A helical minibinder against the TadA ATPase

The site on TadA, the Flp pilus assembly ATPase from Rhizobiaceae, poses a problem of mixed chemistry. A helix and a strand present aromatic and aliphatic side chains next to exposed backbone, with charged and polar groups around them. A binder has to cover the oily surface without stripping water from polar groups that it cannot pair. Every structure and binding effect described here is predicted by computation, and none is measured at the bench.

The target sequence is: MPSALLGRNDFYNFLRTAIVNQVTILISGGTSTGKTTFLNACLHCVPEHERILTLEDTLELSPPHKNVVSLLASKGNQGTSNVTIQDLLEASLRMRPDRLFVGEVRGAEVFSFIQAVNTGHPGSMCTVHADRPSAAYERLALMVMQSGMAPTLTKTELIDYIKSIIPVVVQLGRENGRRGVSEIFYARAKNGN

The starting binder, 63 residues with two helices, is: GFTEEEEEELEKYLNKFFQRYIEILRKLEESKDEEERKKLRKELSEMTDTFAEIMKYVKRKRQ

Folding the sequences together gives this model.
């Protein structure tokens, strides 16, 4: 399903504009909605001079940039050391990235990703498996809670914090048999910051 | 940063803005009239420029 969402969709100019202006976007989608293909298209919109780090379990992202470090976790792979996406994300912050692209977040790395965006990496992106924007935020909060990364925050506080850092969700889905962007959602940030 | 009232107004504006954006994309999928399609694409382009200006403003205000 290469680039079908981008090639059919007059959405390209919005996407390029958002990415050039370092808008942090969460890509949410269910099974077979094209999350990885969409994220790959986003990478092609990132300015050429930027230093890009990609973090994946399986090598699927193909950024065209010259200044790229592609980091591959070994947790789901046979043969080598046990390196998680969380490990790679922590290491990546010492590599002076302009932006981080995480193929899909599933666990502890969510909190570290949010902190990275908040501390100097705006316009970084990741995908999450969810069927609507509110579910995407809830799923991120639950991943953080289950990982123990922010034990003093309640679910509600985590959701509010995540929304303050990642206020835009692009929801991928199917409508009348068509795949595409079904919703763009802007989340209200509580407490103004 | 933004006051709570300003955050609420921004939320309402941007979500209505995005609803219109998605609506135009859907109309483009249905439309066979090239003049209508050209008009709709112009509207998307103008909305995209407006979005960029809003996000730059938001970024400045939150610094």
């Amino acid at each position: 399903m290469p680039s079908a969402l981008l090639g059919r969709n007059d959405f390209y100019n919005f996407l390029r504009t958002a990415i050039v202006n370092q808008v942090t976007i969460l890509i949410s989608g269910g099974t077979s909605t094209g999350k990885t293909t969409f994220l790959n298209a986003c990478l092609h919109c990132v300015p050429e001079h930027e230093r890009i780090l990609t973090l994946e379990d399986t090598l699927e992202l193909s950024p065209p940039h010259k200044n790229v470090v592609s980091l591959l976790a070994s947790k789901g792979n046979q043969g080598t050391s046990n390196v998680t996406i969380q490990d790679l994300l922590e290491a990546s912050l010492r590599m002076r990235p302009d932006r981080l692209f995480v193929g899909e977040v599933r666990g502890a790395e969510v909190f570290s990703f949010i902190q990275a965006v908040n501390t100097g990496h705006p316009g970084s992106m990741c995908t999450v498996h969810a069927d609507r924007p509110s579910a995407a935020y809830e799923r991120l909060a639950l991943m953080v809670m289950q990982s123990g990364m922010a034990p003093t925050l309640t679910k509600t506080e985590l959701i509010d914090y995540i929304k303050s850092i990642i206020p835009v969700v692009v929801q991928l889905g199917r409508e009348n048999g068509r795949r595409g962007v079904s919703e763009i959602f802007y989340a209200r940030a509580k407490n103004g910051n | 940063g933004f006051t709570e009232e300003e955050e609420e107004e921004l939320e309402k504006y941007l979500n209505k803005f995005f609803q219109r954006y998605i609506e135009i994309l859907r109309k483009l999928e249905e439309s066979k009239d090239e003049e209508e399609r050209k008009k709709l694409r112009k509207e998307l382009s103008e909305m995209t420029d407006t979005f960029a200006e809003i996000m730059k403003y938001v970024k400045r205000k939150r610094q």

Each step makes one or more substitutions in the parent, meaning the best design so far, and is compared with it.

The first step changes binder asparagine 15 to phenylalanine and lysine 56 to histidine. Asn15, in the first helix, lies against target Tyr186 and hydrogen bonds to its backbone, while Lys56, in the second, only grazes target Asn21. The predicted effect is to reduce binding sharply. The variant has no reliable placement on the target. Phenylalanine cannot make that hydrogen bond, a plausible cause, though the two substitutions are not separated here.

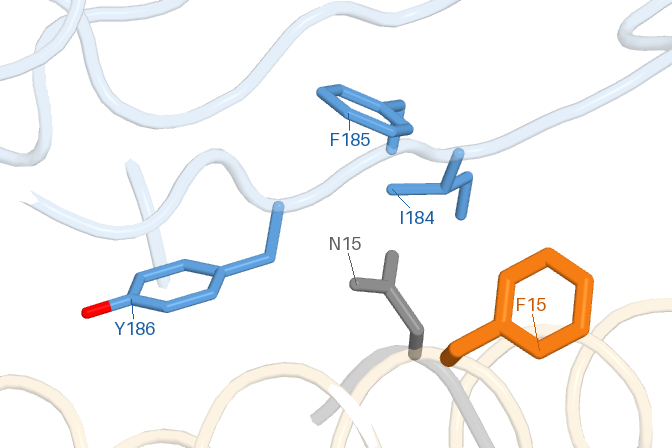
Binder asparagine 15 to phenylalanine beside target Ile184, Phe185 and Tyr186, with the old side chain gray, the new one orange and the target residues blue. Throughout, dashed lines are the polar contacts of just the one model drawn; the text counts only contacts that most of the models share.

The next step changes asparagine 15 to leucine alone, at the same contact with target Tyr186. In the model, this variant performs far worse than the parent. Its position is again uncertain. Leucine is about the size of asparagine but has no amide, which suggests that the target backbone needs a polar partner here.

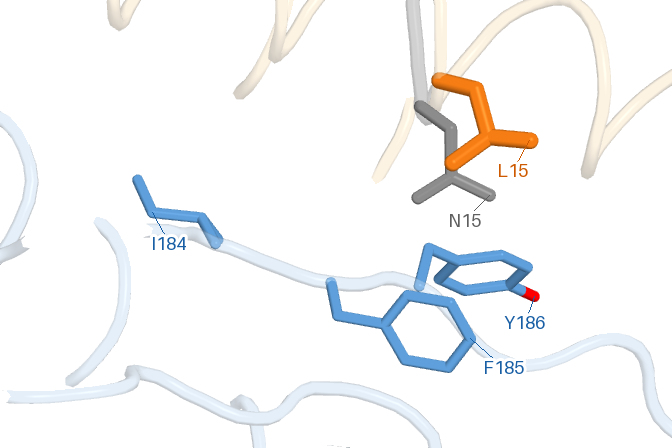
Asparagine 15 to leucine, laid onto the parent's pose, near target Ile184, Phe185 and Tyr186.

Changing leucine 14 to methionine alters the adjacent binder residue, which also rests on target Tyr186. Engagement with the target will likely be enhanced, and the variant becomes the parent. Met14 touches the same tyrosine. Its flexible chain and polarizable sulfur may fit the ring better than branched leucine does.

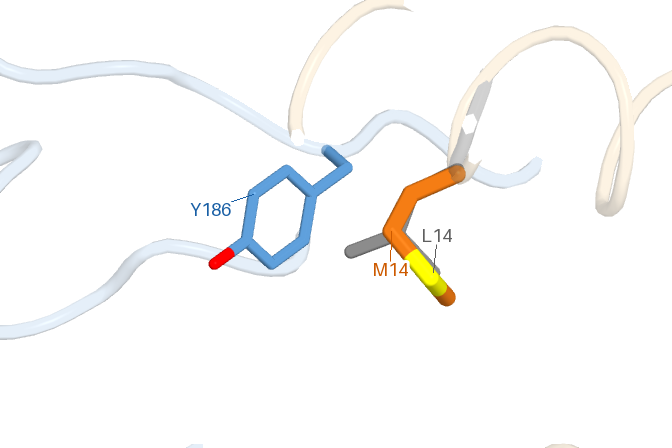
Leucine 14 to methionine beside target Tyr186.

In the binder's second helix, arginine 41 to asparagine replaces a residue that lies against target Asp10 and forms a salt bridge with it. The binder is expected to bind less tightly. Asn41 hardly reaches the aspartate, and binder Leu28 and Thr48 lose contact with target Asp10 and Thr17, respectively. Binder Tyr21 gains a hydrogen bond to the aspartate's backbone, apparently too little to replace the arginine's reach and charge.

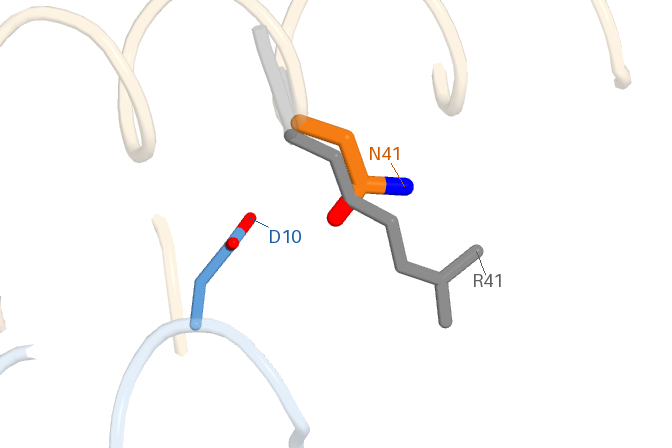
Arginine 41 to asparagine beside target Asp10.

Tyrosine 21 to histidine changes a ring in the binder's first helix that sits against target Phe14. The computed outcome is strongly negative for binding. His21 nevertheless touches target Phe11 and Phe14, and binder Glu29 gains contact with target Arg8, so the contacts do not explain the loss. A smaller, more polar ring may be a poor cover for this hydrophobic patch.

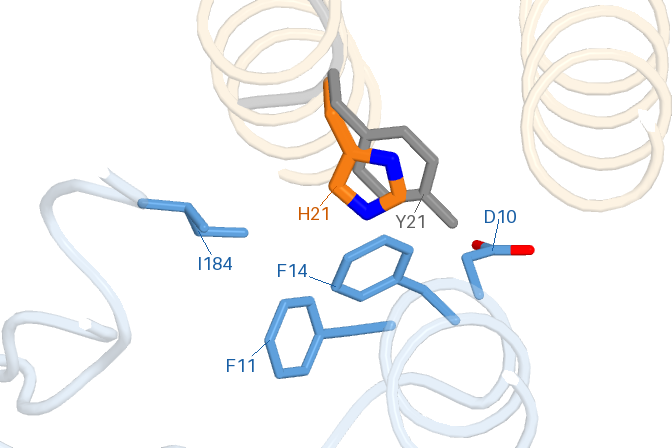
Tyrosine 21 to histidine among target Asp10, Phe11, Phe14 and Ile184.

One step along the first helix combines glutamate 7 to leucine, glutamate 8 to serine and leucine 25 to lysine. Both glutamates brush target Arg188, Glu7 also skims target Asn191, and Leu25 sits against target Leu6 and Phe11. Predicted affinity decreases greatly. No dependable complex emerges. Placing a charge against hydrophobic residues could be responsible, as could removing two acids near an arginine.

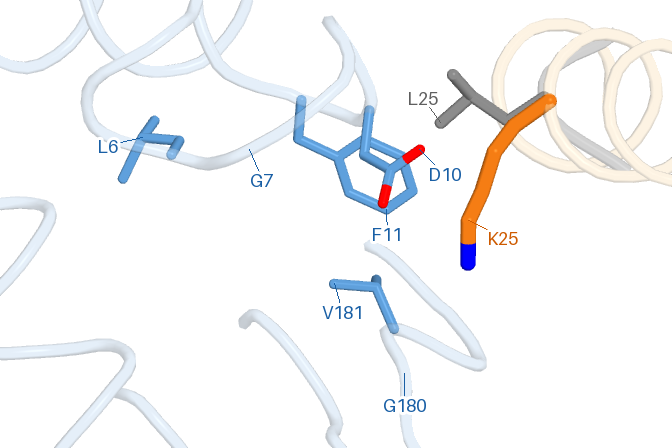
Leucine 25 to lysine near target Leu6, Asp10, Phe11 and Val181.

Another combines methionine 14 to tyrosine, asparagine 15 to tyrosine and arginine 26 to histidine. The first two binder residues hold target Tyr186, while Arg26 forms a salt bridge with target Glu175 and a hydrogen bond to the backbone of target Ser182. Together they are predicted to reduce binding severely. The model cannot place the binder with confidence. This agrees with the earlier replacements of Asn15, though added bulk or the missing arginine may contribute.

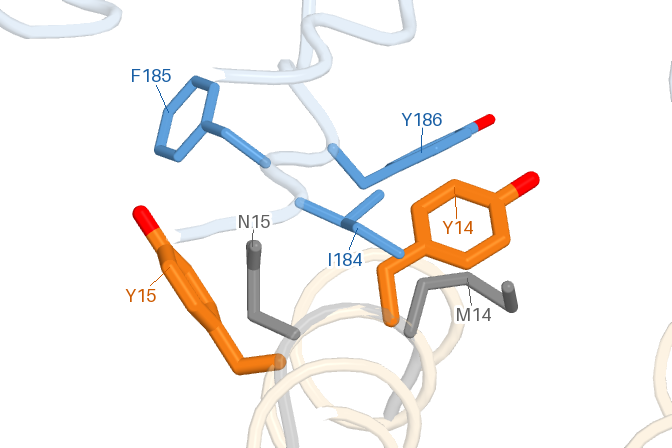
Asparagine 15 to tyrosine and methionine 14 to tyrosine, laid onto the parent's pose, near target Ile184, Phe185 and Tyr186.

Phenylalanine 18 to tyrosine adds a hydroxyl to the binder ring that spans Phe14 on the target's helix and Ile184 and Tyr186 on its strand. The variant is predicted to perform far worse than the parent. With no trustworthy bound arrangement to inspect, a reasonable inference is that the hydroxyl is costly to bury among these side chains.

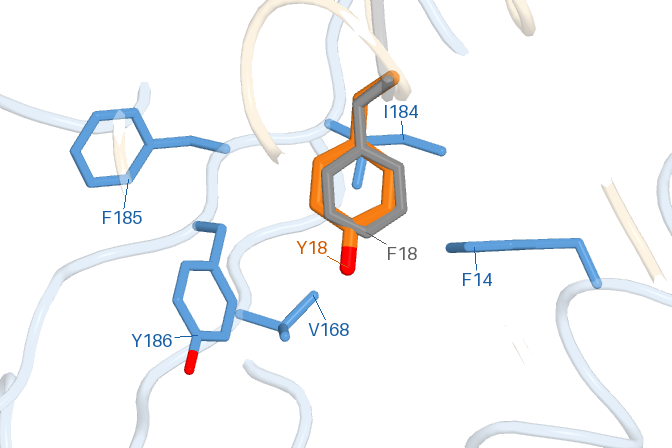
Phenylalanine 18 to tyrosine among target Phe14, Val168, Ile184, Phe185 and Tyr186.

Alanine 52 to glycine removes a methyl group in the binder's second helix, at a position that lightly touches target Thr17 and Asn21. Engagement will likely be enhanced, and Gly52 is carried forward. Its contacts remain faint, but binder Thr48 now meets target Asn13. Glycine usually destabilizes a helix, so the benefit may come from letting this one settle closer to the target.

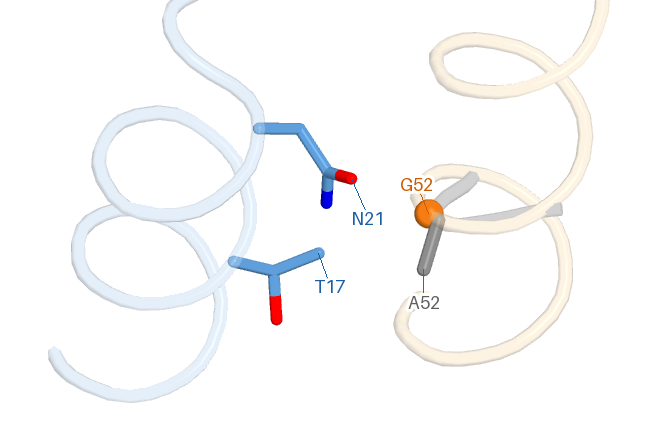
Alanine 52 to glycine beside target Thr17 and Asn21.

The following step changes asparagine 15 to glutamine, phenylalanine 18 to methionine and arginine 26 to alanine. In the parent, Asn15 bonds to the backbone of target Tyr186, Phe18 lies among target Phe14, Ile184 and Tyr186, and Arg26 pairs with target Glu175 and Ser182. The binder is expected to bind much less tightly. Its placement becomes unreliable. Glutamine keeps an amide but at a different reach, and with the ring and the salt bridge also gone, no single substitution can be blamed.

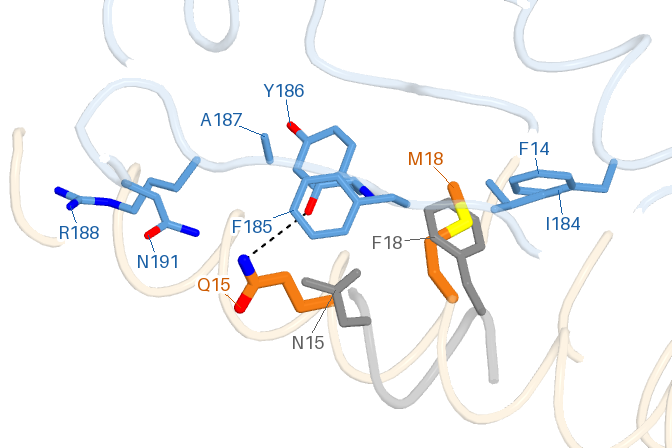
Phenylalanine 18 to methionine and asparagine 15 to glutamine near target Phe14, Ile184, Phe185 and Tyr186.

Leucine 25 to tryptophan enlarges a binder residue that now rests on target Phe11. The computed outcome is about flat for binding, and the parent keeps leucine. Trp25 reaches target Arg8 as well as Phe11. Binder Tyr21 and Met55 gain contact with target Phe11 and Asn21, respectively, while binder Thr48 loses target Thr17. There seems to be room for a large ring here, but no net reward.

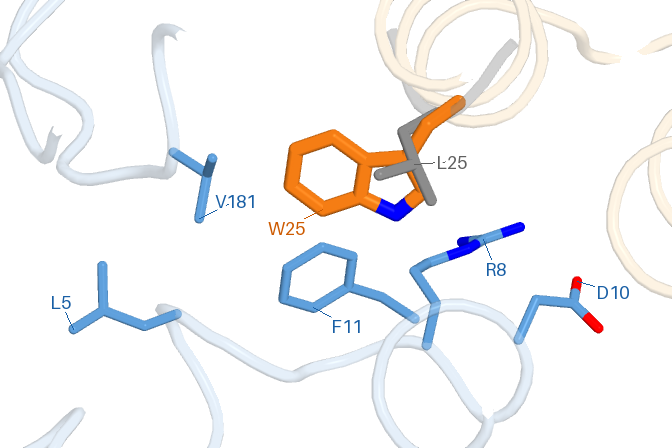
Leucine 25 to tryptophan near target Leu5, Arg8, Asp10, Phe11 and Val181.

Glutamate 11 to alanine comes together with aspartate 33 to serine. Binder Glu11 lies against target Arg188, and Asp33, in the loop between the binder's helices, has no lasting contact. Predicted affinity increases, and both substitutions enter the parent. Ala11 still touches the arginine, and Ser33 stays clear of the target. Alanine's preference for helices might help, but the contacts offer no explanation and neither substitution is tested alone.

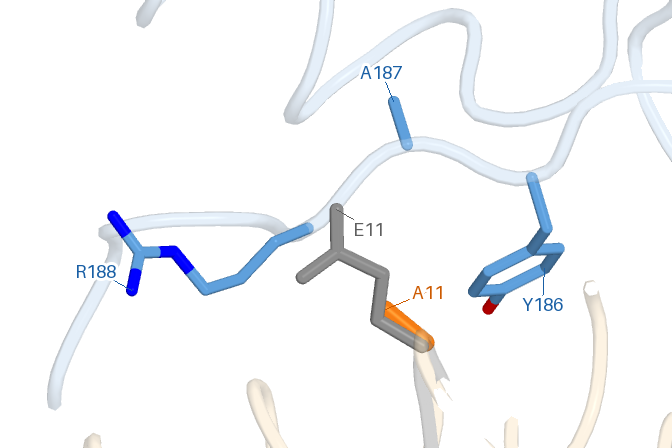
Glutamate 11 to alanine beside target Tyr186, Ala187 and Arg188.

Methionine 14 to leucine restores the binder's original residue at its contact with target Tyr186. The modelled effect is to reduce binding, so methionine stays. Leucine touches the same ring, binder Tyr21 gains contact with target Phe11, and binder Arg37 no longer sits near the like charge of target Arg8. Those changes look helpful, which strengthens the inference that methionine itself fits the tyrosine better.

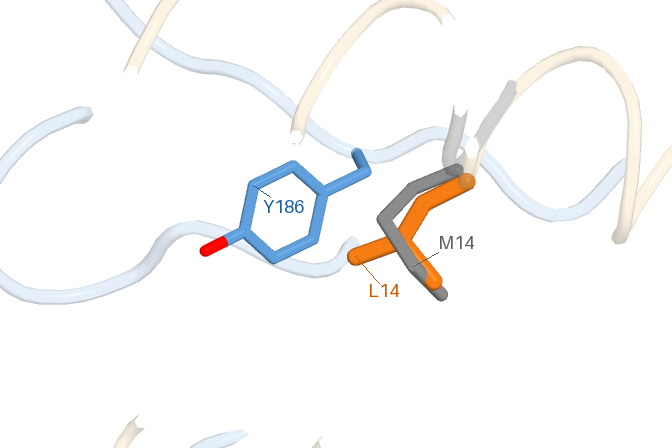
Methionine 14 to leucine beside target Tyr186.

Phenylalanine 2 to methionine alters the binder's N-terminal loop, at a residue with no persistent target contact. The variant is predicted to perform on par with the parent and is not kept. Met2 finds no steady partner either, which probably explains the indifference.

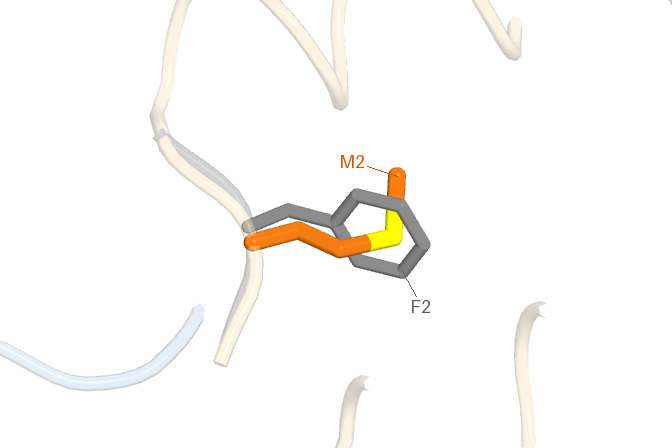
Phenylalanine 2 to methionine, with no target residue close enough to draw.

Three substitutions in the first helix come together: glutamate 4 to aspartate, glutamine 19 to lysine and isoleucine 22 to leucine. Of the old residues, only Ile22 has consistent contacts, with target Val181 and Ile184. Engagement will likely be enhanced, and all three are carried forward. Asp4 hydrogen bonds to the side chain and backbone of target Asn191, which also bonds to the backbone of binder Phe2. Leu22 adds contact with target Glu183, while Lys19 has no regular partner. Binder Arg26 loses its bond to target Ser182, and binder Arg41 is no longer near the like charge of target Arg8. The new polar attachment and the broader packing are both plausible contributors.

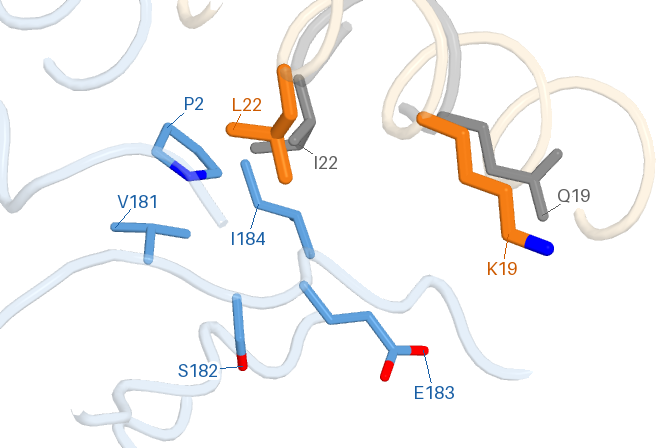
Isoleucine 22 to leucine and glutamine 19 to lysine, with target Val181, Ser182, Glu183 and Ile184.

Leucine 22 to asparagine puts an amide where the binder covers target Val181, Glu183 and Ile184. The binder is expected to bind far less tightly. Asn22 keeps only target Ile184, hydrogen bonding to its backbone, and the binder shifts. Binder Glu7, Ala11 and Tyr21 pick up target Arg188, Ala189 and Ile184, respectively, but the bonds from binder Phe2 and Asp4 to target Asn191 disappear. The new contacts apparently cannot repay the lost hydrophobic cover and terminal attachment.

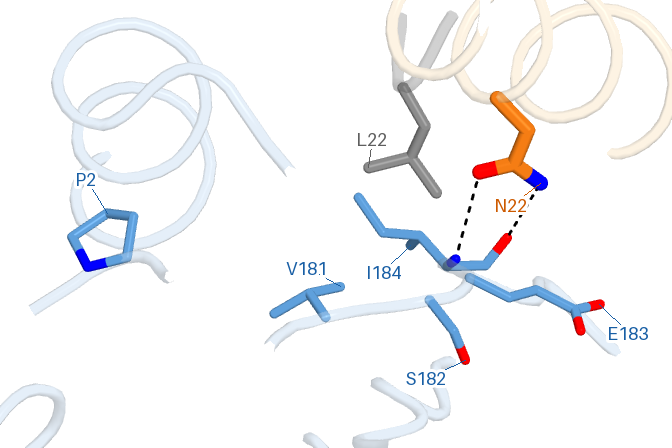
Leucine 22 to asparagine beside target Val181, Ser182, Glu183 and Ile184.

Aspartate 4 to glutamate and leucine 22 to isoleucine restore two earlier binder residues while leaving Lys19. In the parent, Asp4 holds target Asn191, and Leu22 spans target Val181, Glu183 and Ile184. The computed outcome is negative for binding. Glu4 merely grazes target Lys190, the bonds to target Asn191 are lost, and Ile22 does not reach target Glu183. This suggests that Asp4, Leu22 or both contribute to the earlier gain, without distinguishing between them.

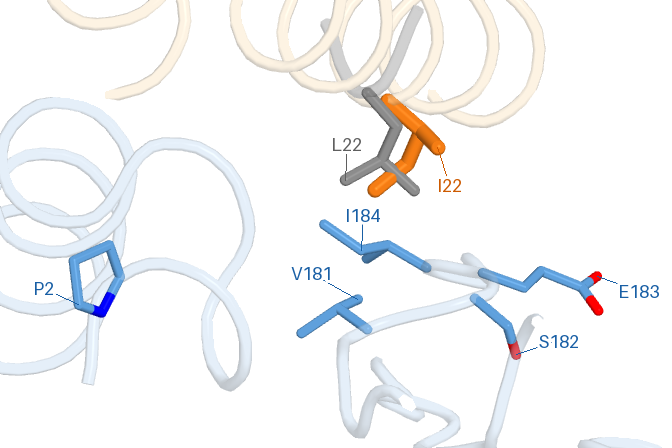
Leucine 22 to isoleucine beside target Val181, Ser182, Glu183 and Ile184.

Phenylalanine 18 to tyrosine recurs in the current parent, where the ring still meets target Phe14, Ile184 and Tyr186. Predicted affinity decreases, though less drastically than before. This time Tyr18 keeps the same neighbours, and binder Arg62 gains a hydrogen bond to target Tyr186. The contacts do not account for the loss, but a poorly accommodated hydroxyl would fit both results.

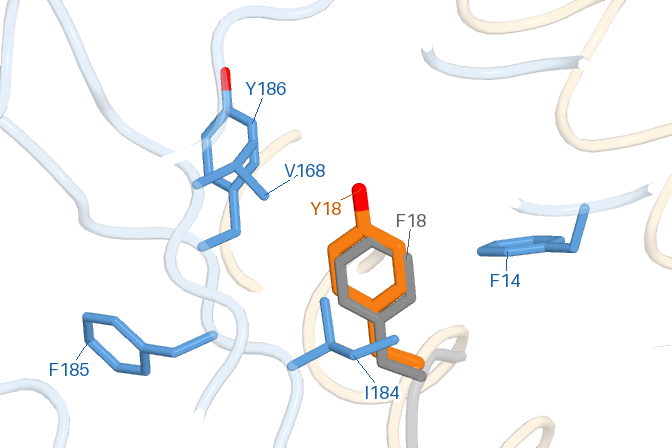
Phenylalanine 18 to tyrosine among target Phe14, Val168, Ile184, Phe185 and Tyr186.

The best design overall carries glutamate 4 to aspartate, glutamate 11 to alanine, leucine 14 to methionine, glutamine 19 to lysine, isoleucine 22 to leucine, aspartate 33 to serine and alanine 52 to glycine. It is predicted to bind far better than the starting binder, and its interface is modelled with confidence.

Its sequence is: GFTDEEEEELAKYMNKFFKRYLEILRKLEESKSEEERKKLRKELSEMTDTFGEIMKYVKRKRQ

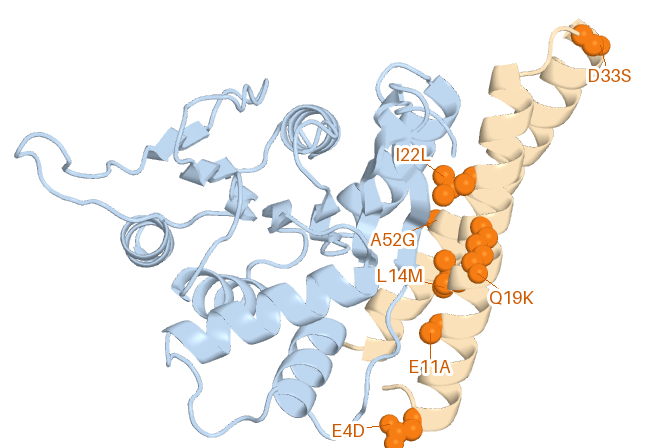
The whole final complex, with the target pale blue, the binder pale orange and the side chains that differ from the start as orange spheres.

The predictions favor a binder that lays a hydrophobic helical face across the target's helix and strand. On the binder, that means methionine over leucine at 14 against target Tyr186, phenylalanine at 18 among target Phe14, Ile184 and Tyr186, and tyrosine over histidine at 21 against target Phe11 and Phe14. Binder position 22 suits an aliphatic residue over target Val181 and Ile184, while position 25 accepts leucine or tryptophan. In the second helix, glycine is preferred to alanine at 52.

They also favor a few well-placed polar groups: binder Asn15 at the backbone of target Tyr186, binder Arg41 near target Asp10, and possibly binder Asp4 at target Asn191, whose benefit is not separated from that of Leu22. Binder Ala11 and Ser33 are supported only as a pair, and Lys19 has no independent support. The changes to avoid, on these predictions, are replacing the binder's asparagine at 15, adding a hydroxyl at 18, putting small polar side chains at 21 or 22, and trading the arginine at 41 for a short neutral residue.